Q: A proline sits within a helix at this site on the target, an antibiotic biosynthesis monooxygenase from Pseudomonadota. How does a nanobody engage it?

The target sequence is MGALASMGATPRSATGWGKTMIVVQGWVHVHEGDREKLREAARVLVEETRKERGNLAYAFAEDFNDPGLFHIVERWADEEAVAAHMLSPAIAAFLPQLSALREVRLRIARYDTPEERVLMEL

The starting nanobody is QVQLVETGGGLVQPGGSLKLSCAASGSTSNIYYMGWYRQAPGKQRELVATMSTDDTTYSEDSVKGRFTISRDNAKNTVYLQMNSLKPEDTAVYYCNAFVISDTATPYWGQGTQVTVSS

The two are predicted to dock like this:
């Protein structure tokens, strides 16, 4: 995750309306025999990341129909939070563990400035 | 792009020592951490030790007290000092680096063989 400028008047209100939010979505797939190792490493990463300033959501979710596939969903308040996370102790602990697993494939993408529209809330 | 070259592997007797070196070249300014992994025949690759840019280190329990990761002042070369070597340390040792910017990209070296045998 790289830092994007969150400064500027044009897409955001100076009064706090129209906050820029950063959504990250992706997946990681590993050899099915390494599912438990990934699960445990991810559990720790999620637990620690949720404590970080500016994290609004962070989750790895196992795919019910594809052993070894984990979906990743993140929401972040601002650029500073994302940049700090990419350099965090939690990431530094996770990436080496991931690198030891077999057949790792992943794609993780960032989406800047999504406007939240709540479609259902109970 | 980053290229990693390992050196220092070889044959050593039980109880002996080796010092592995991993030199990084190319676009090295954004290397976040470098580390060592090993893989014995028929076994899964395992993490050995890492060092991040703030000099924080990690070592696996099986090698703590025996292996020490360090780096040169330029921070483009990391070392693995391996003491009190045992036959179970026999493996190919791989250097790894992550470059972090707006993405996170791993790079791997070719590996260097360490054999602990009489």
């Amino acid at each position: 995750m790289g830092a994007l400028a969150s400064m500027g008047a044009t897409p955001r209100s100076a009064t706090g309306w129209g906050k820029t939010m950063i959504v990250v979505q992706g997946w990681v797939h590993v050899h099915e025999g390494d599912r438990e190792k990934l699960r445990e490493a991810a559990r720790v990463l999620v637990e620690e990341t949720r404590k970080e300033r500016g994290n609004l959501a962070y989750a790895f979710a196992e795919d019910f129909n594809d052993p070894g596939l984990f979906h990743i969903v993140e929401r972040w308040a601002d650029e500073e939070a994302v940049a700090a996370h990419m350099l965090s102790p939690a990431i530094a602990a996770f990436l080496p563990q991931l690198s030891a697993l077999r057949e790792v494939r992943l794609r993780i993408a960032r989406y800047d400035t999504p406007e939240e529209r709540v479609l259902m809330e109970l | 792009q980053v290229q990693l070259v390992e050196t220092g592997g070889g044959l050593v007797q039980p109880g002996g020592s080796l010092k592995l070196s991993c030199a990084a070249s190319g676009s090295t300014s954004n290397i976040y951490y470098m580390g060592w992994y090993r893989q014995a025949p028929g076994k899964q690759r395992e993490l050995v030790a890492t060092m991040s840019t703030d000099d924080t280190t990690y070592s696996e329990d099986s090698v703590k007290g025996r292996f020490t990761i360090s780096r040169d002042n330029a921070k483009n070369t990391v070392y693995l000092q391996m003491n009190s070597l045992k036959p179970e340390d026999t493996a190919v040792y791989y250097c790894n680096a992550f470059v972090i910017s707006d993405t996170a990209t791993p790079y791997w070296g070719q590996g260097t063989q360490v054999t602990v045998s009489s």

A: All structures and binding effects here are computed, and none has been measured. Numbering runs sequentially along each chain, without an antibody scheme. The proline is P96, and the binder's Y33, Y37, L47 and T50 gather around it. Framework residues Y37, Q44 and R45 hydrogen-bond to the target's backbone at P96, A100 and S99, respectively.

Q: What happens in a trial of F98N and D102W, both in the binder's CDR3?

A: The modelled interaction gets much weaker, with no reliable pose. F98 had rested against the target's L95, while D102 had no stable partner. Losing a hydrophobic contact or adding bulk could be responsible.

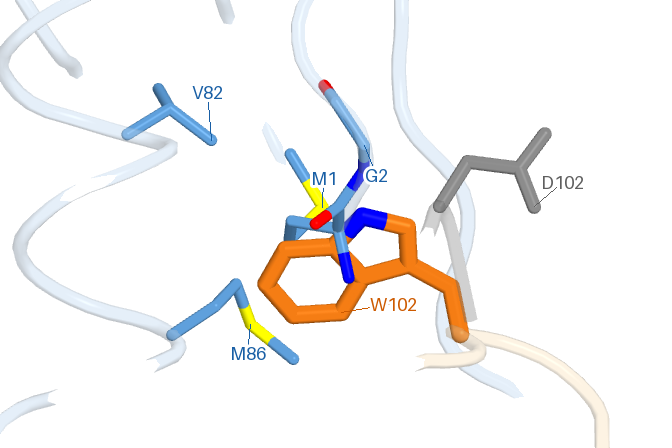
D102W is overlaid on the earlier pose near target M1, G2, V82 and M86, with the old side chain gray, the new one orange and target residues blue. In every panel, a dashed line is a polar contact in that particular model; some don't hold up in repeat predictions, and the text doesn't count them.

Q: What about Y32F with Y33R, in CDR1?

A: This gives a far weaker modelled interaction and an uncertain placement. Y32 had hydrogen-bonded to the target's backbone at L87 and S88, which phenylalanine's side chain cannot do. Y33 had covered target L95 and P96, a nonpolar surface that probably suits arginine poorly.

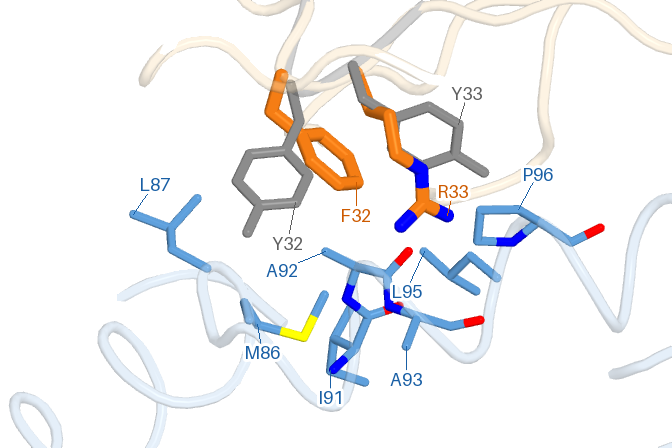
Y32F and Y33R are overlaid on the earlier pose near target L87, L95 and P96.

Q: And Y32D with D102E?

A: The modelled interaction weakens sharply, and no convincing complex emerges. D102E is a mild change away from stable contacts, so suspicion falls on Y32D, which replaces a ring lying against target L87 and A92 with a short, charged group.

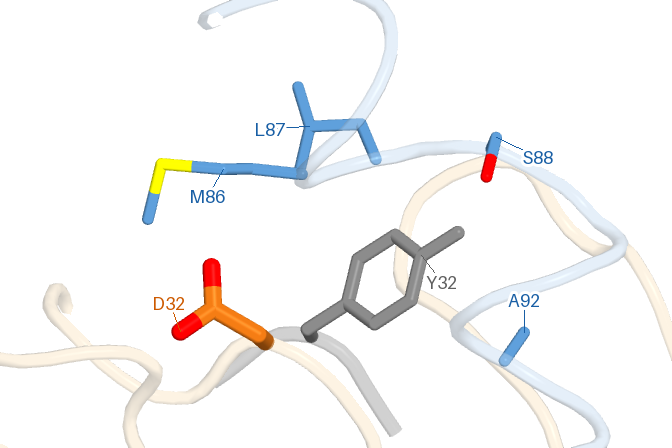
Y32D is shown with target M86, L87, S88 and A92.

Q: How does Y32L fare alongside Y33R?

A: It is much weaker in the model, again without a dependable pose. Leucine keeps position 32 hydrophobic, but both CDR1 rings are gone. The recurring Y33R is a plausible cause, though it is not isolated.

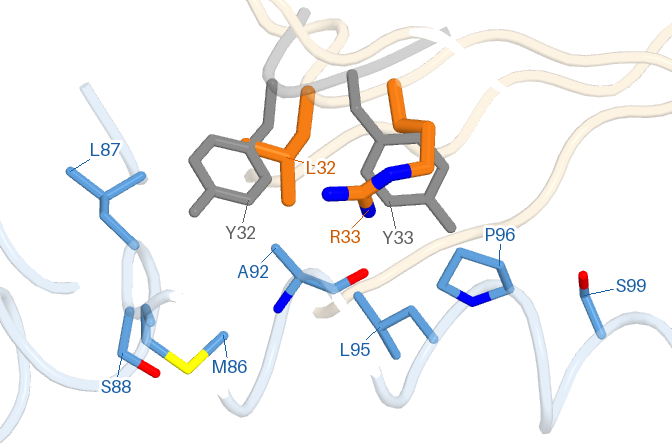
Y32L and Y33R appear with target L87, A92, L95 and P96.

Q: What do Y33E and CDR3's A104P do?

A: They greatly weaken the modelled interaction, leaving the pose unresolved. Glutamate brings charge to where Y33 met target L95 and P96. A104 only grazed target M86 and L95, but proline might distort its loop.

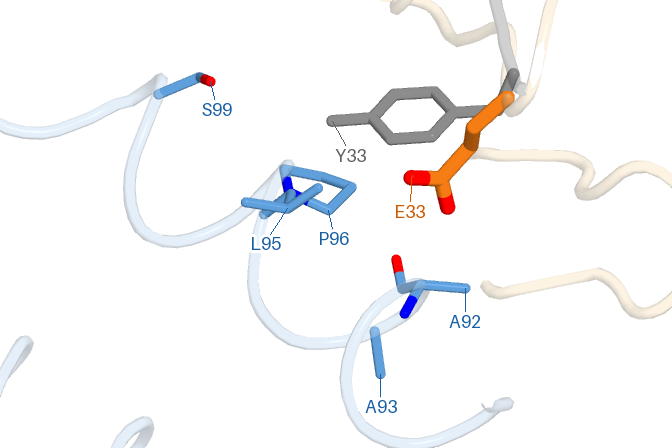
Y33E is shown beside target L95, P96 and S99.

Q: What comes of T53V and T56Y, in CDR2?

A: The modelled interaction gets stronger, and this becomes the running best. Neither threonine had a stable contact, nor does V53, but Y56 reaches the target's S88, P89 and A92. Its broad ring probably supplies the gain by covering these small side chains. The binder's Y32 also shifts toward target I91 and L95, trading its backbone hydrogen bond at L87 for one at M86.

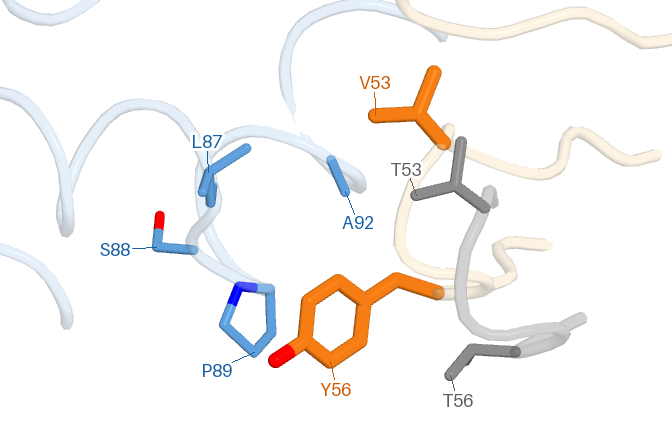
T56Y and T53V appear with target S88, P89 and A92.

Q: Building on that, what about Y33S and A104V?

A: The modelled interaction is weaker. In the running best, Y33 lies on target L95 and P96 and hydrogen-bonds to S99 and the L95 backbone. Serine keeps none of this, presumably being too short, and V104 only brushes target M86 and L95.

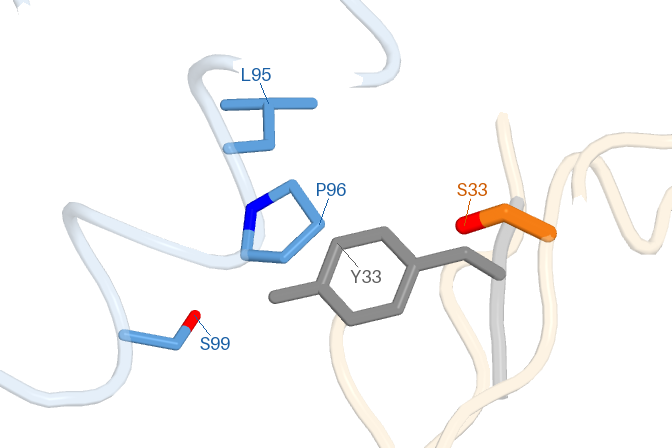
Y33S is shown with target L95, P96 and S99.

Q: What if T50R, Y58R, F98R and A104P come together?

A: A much weaker modelled interaction results, with no trustworthy pose. T50 had sat against target P96, Y58 against A93 and Q97, and F98 at the edge of L95. Long, charged arginines seem ill suited to this largely nonpolar face, but no single substitution can be blamed.

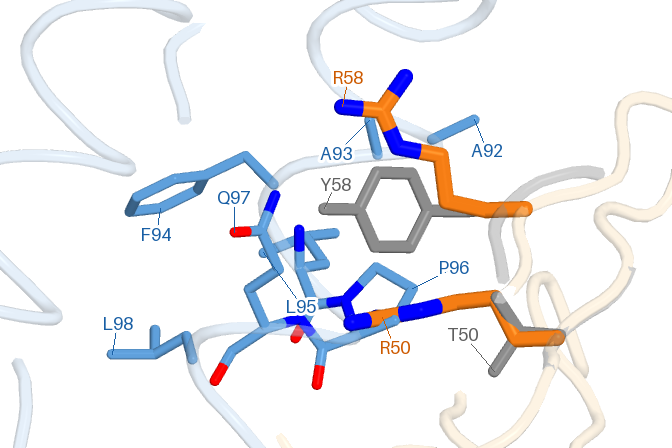
Y58R and T50R are overlaid on the earlier pose near target A93, P96 and Q97.

Q: And Y58F with F98V?

A: The pair weakens the modelled interaction. F58 still rests on target A93 and Q97 but lacks the hydroxyl that hydrogen-bonded to Q97. V98 gives up phenylalanine's light touch on target L95 and S99. Either loss may matter.

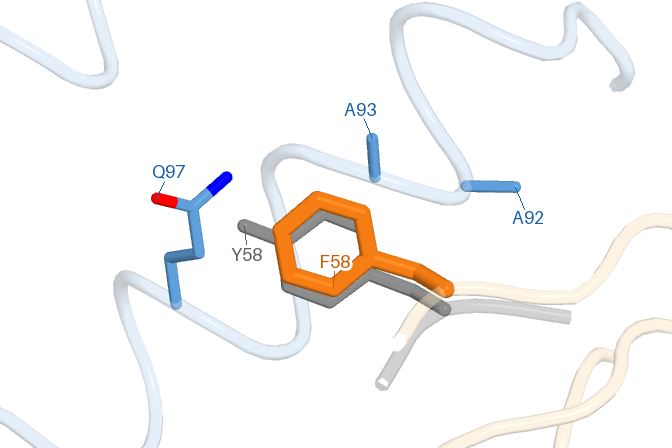
Y58F appears with target A92, A93 and Q97.

Q: What is the effect of Y32E and Y33D?

A: The modelled interaction becomes far weaker, and the binder has no clear placement. Acids replace the rings that covered target I91, L95 and P96, where burying charge is likely to be costly.

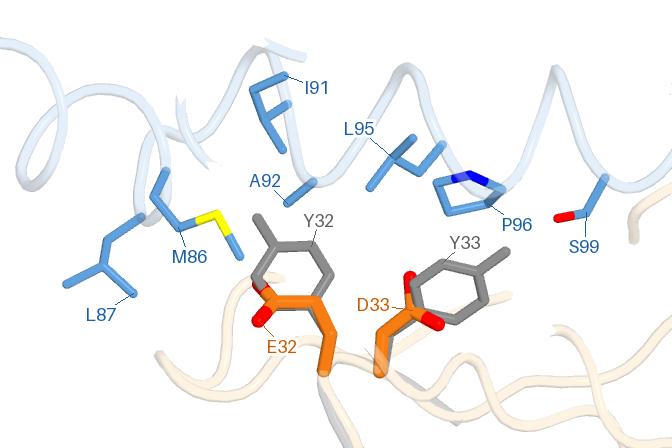
Y32E and Y33D are overlaid on the earlier pose near target I91, L95 and P96.

Q: How about N30G, D54P, Y56T and I100M?

A: Together they make the modelled interaction weaker. T56 gives up tyrosine's contacts with target S88, P89 and A92, P54 loses aspartate's contact with L87, and the binder's Y58 no longer hydrogen-bonds to Q97. M100 moves from target L4 to M86, while position 30 stays uninvolved. The CDR2 losses are the likeliest explanation.

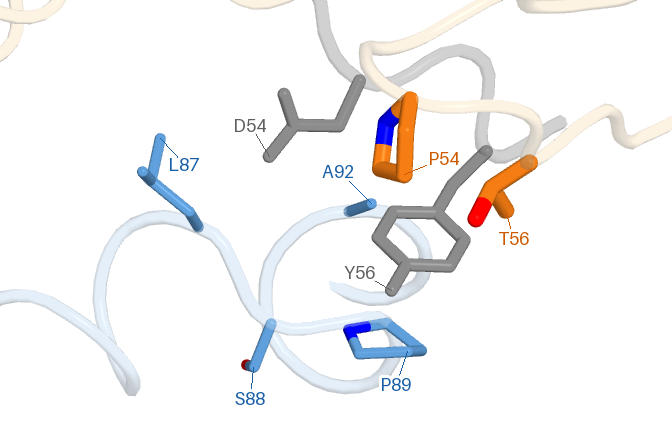
Y56T and D54P are shown with target L87, S88, P89 and A92.

Q: And I100M with P106Q, both in CDR3?

A: This strengthens the modelled interaction, so both are carried forward. Flexible M100 again exchanges target L4 for M86, and Q106 hydrogen-bonds to target S99, which proline did not engage. Either could help, even though the binder's Q44 loses its bond to target K37.

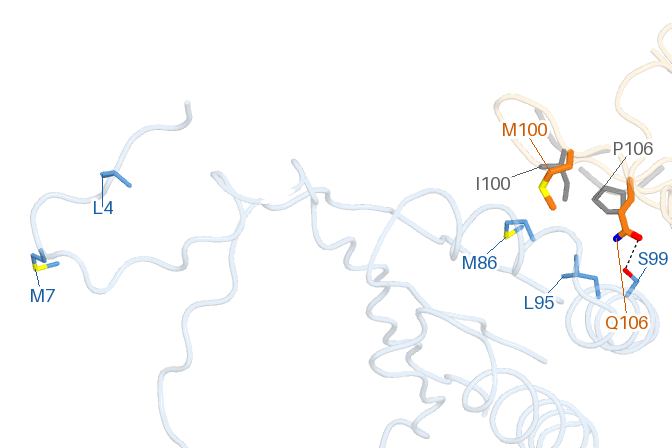
I100M and P106Q appear with target L4, M86 and S99.

Q: What follows from Y32F, S52A, T57I and S101G?

A: The modelled interaction gets stronger, making this the running best. F32 gives up the hydrogen bond to target M86 and lies against L87, I91 and A92. A52 skims target A92 as serine did, and positions 57 and 101 make no stable contact. Elsewhere, the binder's Q44 bonds to target R102 and Y56 trades S88 for A93. The credit cannot be divided, but the hydroxyl at 32 appears dispensable, which points toward Y33R in the earlier pairing.

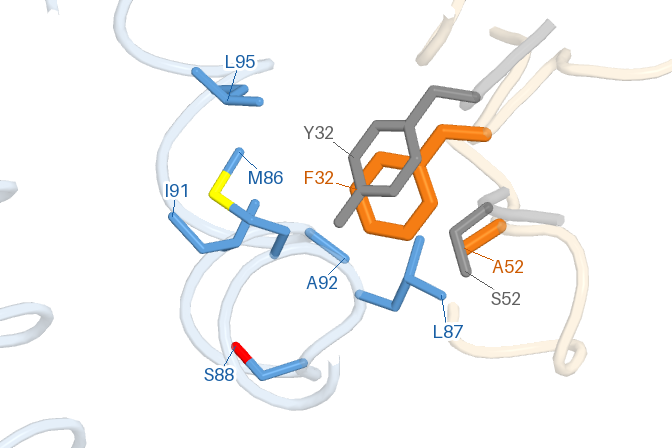
Y32F and S52A are shown with target L87, I91 and A92.

Q: What about T50K with Y56T?

A: The modelled interaction weakens drastically, with no credible pose. Y56T removes the ring from target P89, A92 and A93, while lysine brings length and charge against P96. An earlier variant with Y56T kept a pose, so T50K probably adds to the damage.

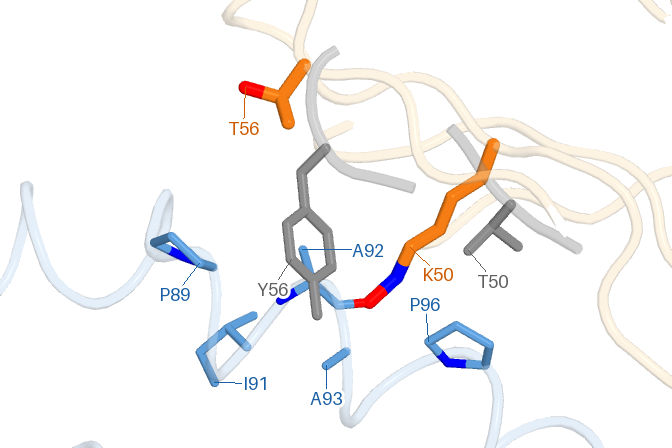
T50K and Y56T appear with target P89, A92, A93 and P96.

Q: How do F98M and A104Y fare?

A: They give a stronger modelled interaction, and both are kept. Where alanine had no stable contact, Y104 nestles against target M86, I91 and L95 and hydrogen-bonds to the M86 backbone, much as Y32 once did. The binder's M100 also reaches target L87. M98 touches L95 more lightly than phenylalanine, so the tyrosine is the likelier source of the gain.

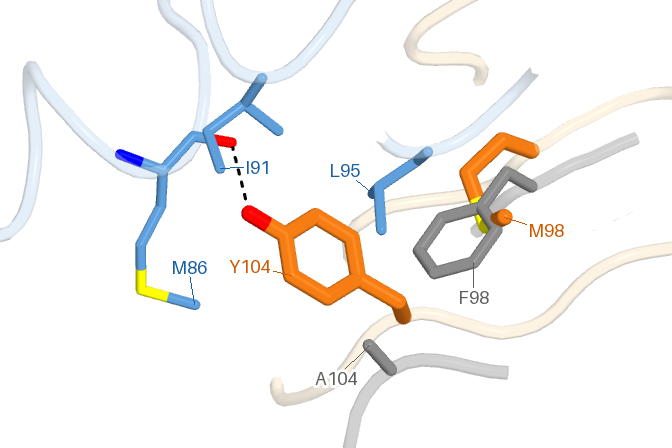
A104Y and F98M are shown with target M86, I91 and L95.

Q: And Y56V with Y104M?

A: The modelled interaction gets weaker. V56 no longer reaches target P89, A92 or A93. M104 retains target M86 and L95 but loses I91 and the backbone hydrogen bond. The binder's Y58 and Q44 lose hydrogen bonds too. Hydrophobicity alone seems a poor substitute for these tyrosines.

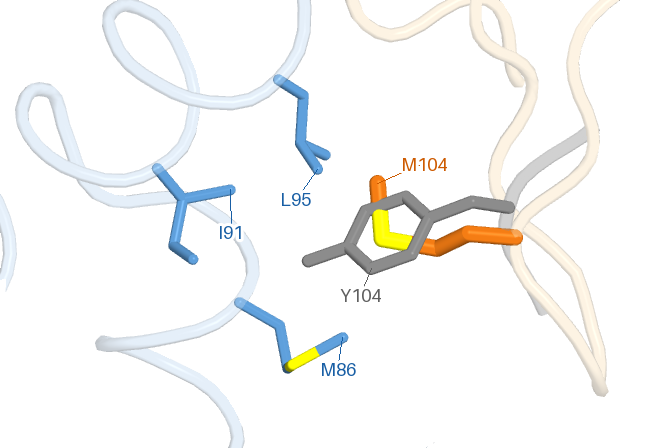
Y104M appears with target M86, I91 and L95.

Q: What do A52P and Y56F do?

A: They weaken the modelled interaction. P52 sits more firmly on target A92, but F56 loses tyrosine's contacts and the binder's Y58 leaves A93 and Q97. Proline may reshape CDR2. The contacts do not show why the missing hydroxyl would matter.

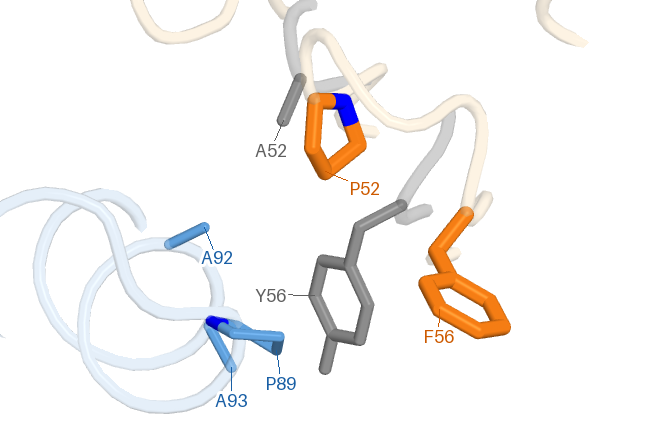
Y56F and A52P are shown with target P89, A92 and A93.

Q: Which design comes out best overall?

A: It is the one carrying Y32F, S52A, T53V, T56Y, T57I, F98M, I100M, S101G, A104Y and P106Q. Its modelled interaction is much stronger than the starting design's, and its interface is confidently predicted.

Its sequence is QVQLVETGGGLVQPGGSLKLSCAASGSTSNIFYMGWYRQAPGKQRELVATMAVDDYIYSEDSVKGRFTISRDNAKNTVYLQMNSLKPEDTAVYYCNAMVMGDTYTQYWGQGTQVTVSS

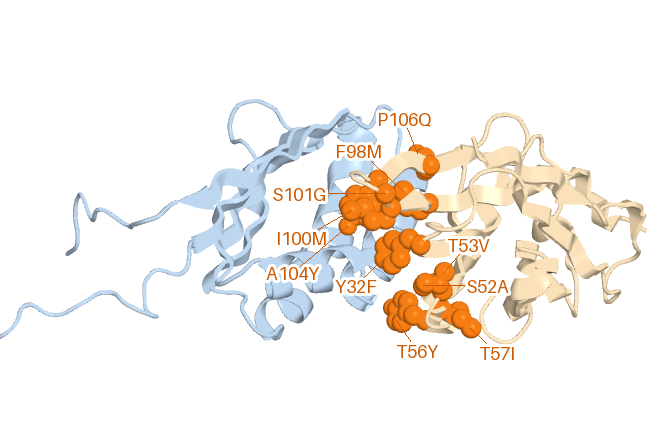
The final complex has the target pale blue, the binder pale orange and side chains that differ from the start as orange spheres.

Q: What does this target want from a binder?

A: The predictions favor aromatic rings spread along the target's surface from M86 to Q97. On the binder, that means phenylalanine or tyrosine at 32 near I91, and tyrosines at 33 over L95 and P96, at 56 over P89 and A92, at 58 bonding to Q97, and at 104 bonding to the M86 backbone. Methionine at 100 suits target M86 and L87, and glutamine at 106 offers S99 a hydrogen bond. The binder's Y37, Q44, R45, L47 and W108 hold the stretch from P96 to R102, though none was varied.

The predictions disfavor charge at binder positions 32, 33, 50 and 58, and smaller side chains in place of the interface tyrosines. Because substitutions always came in groups, each preference remains an inference.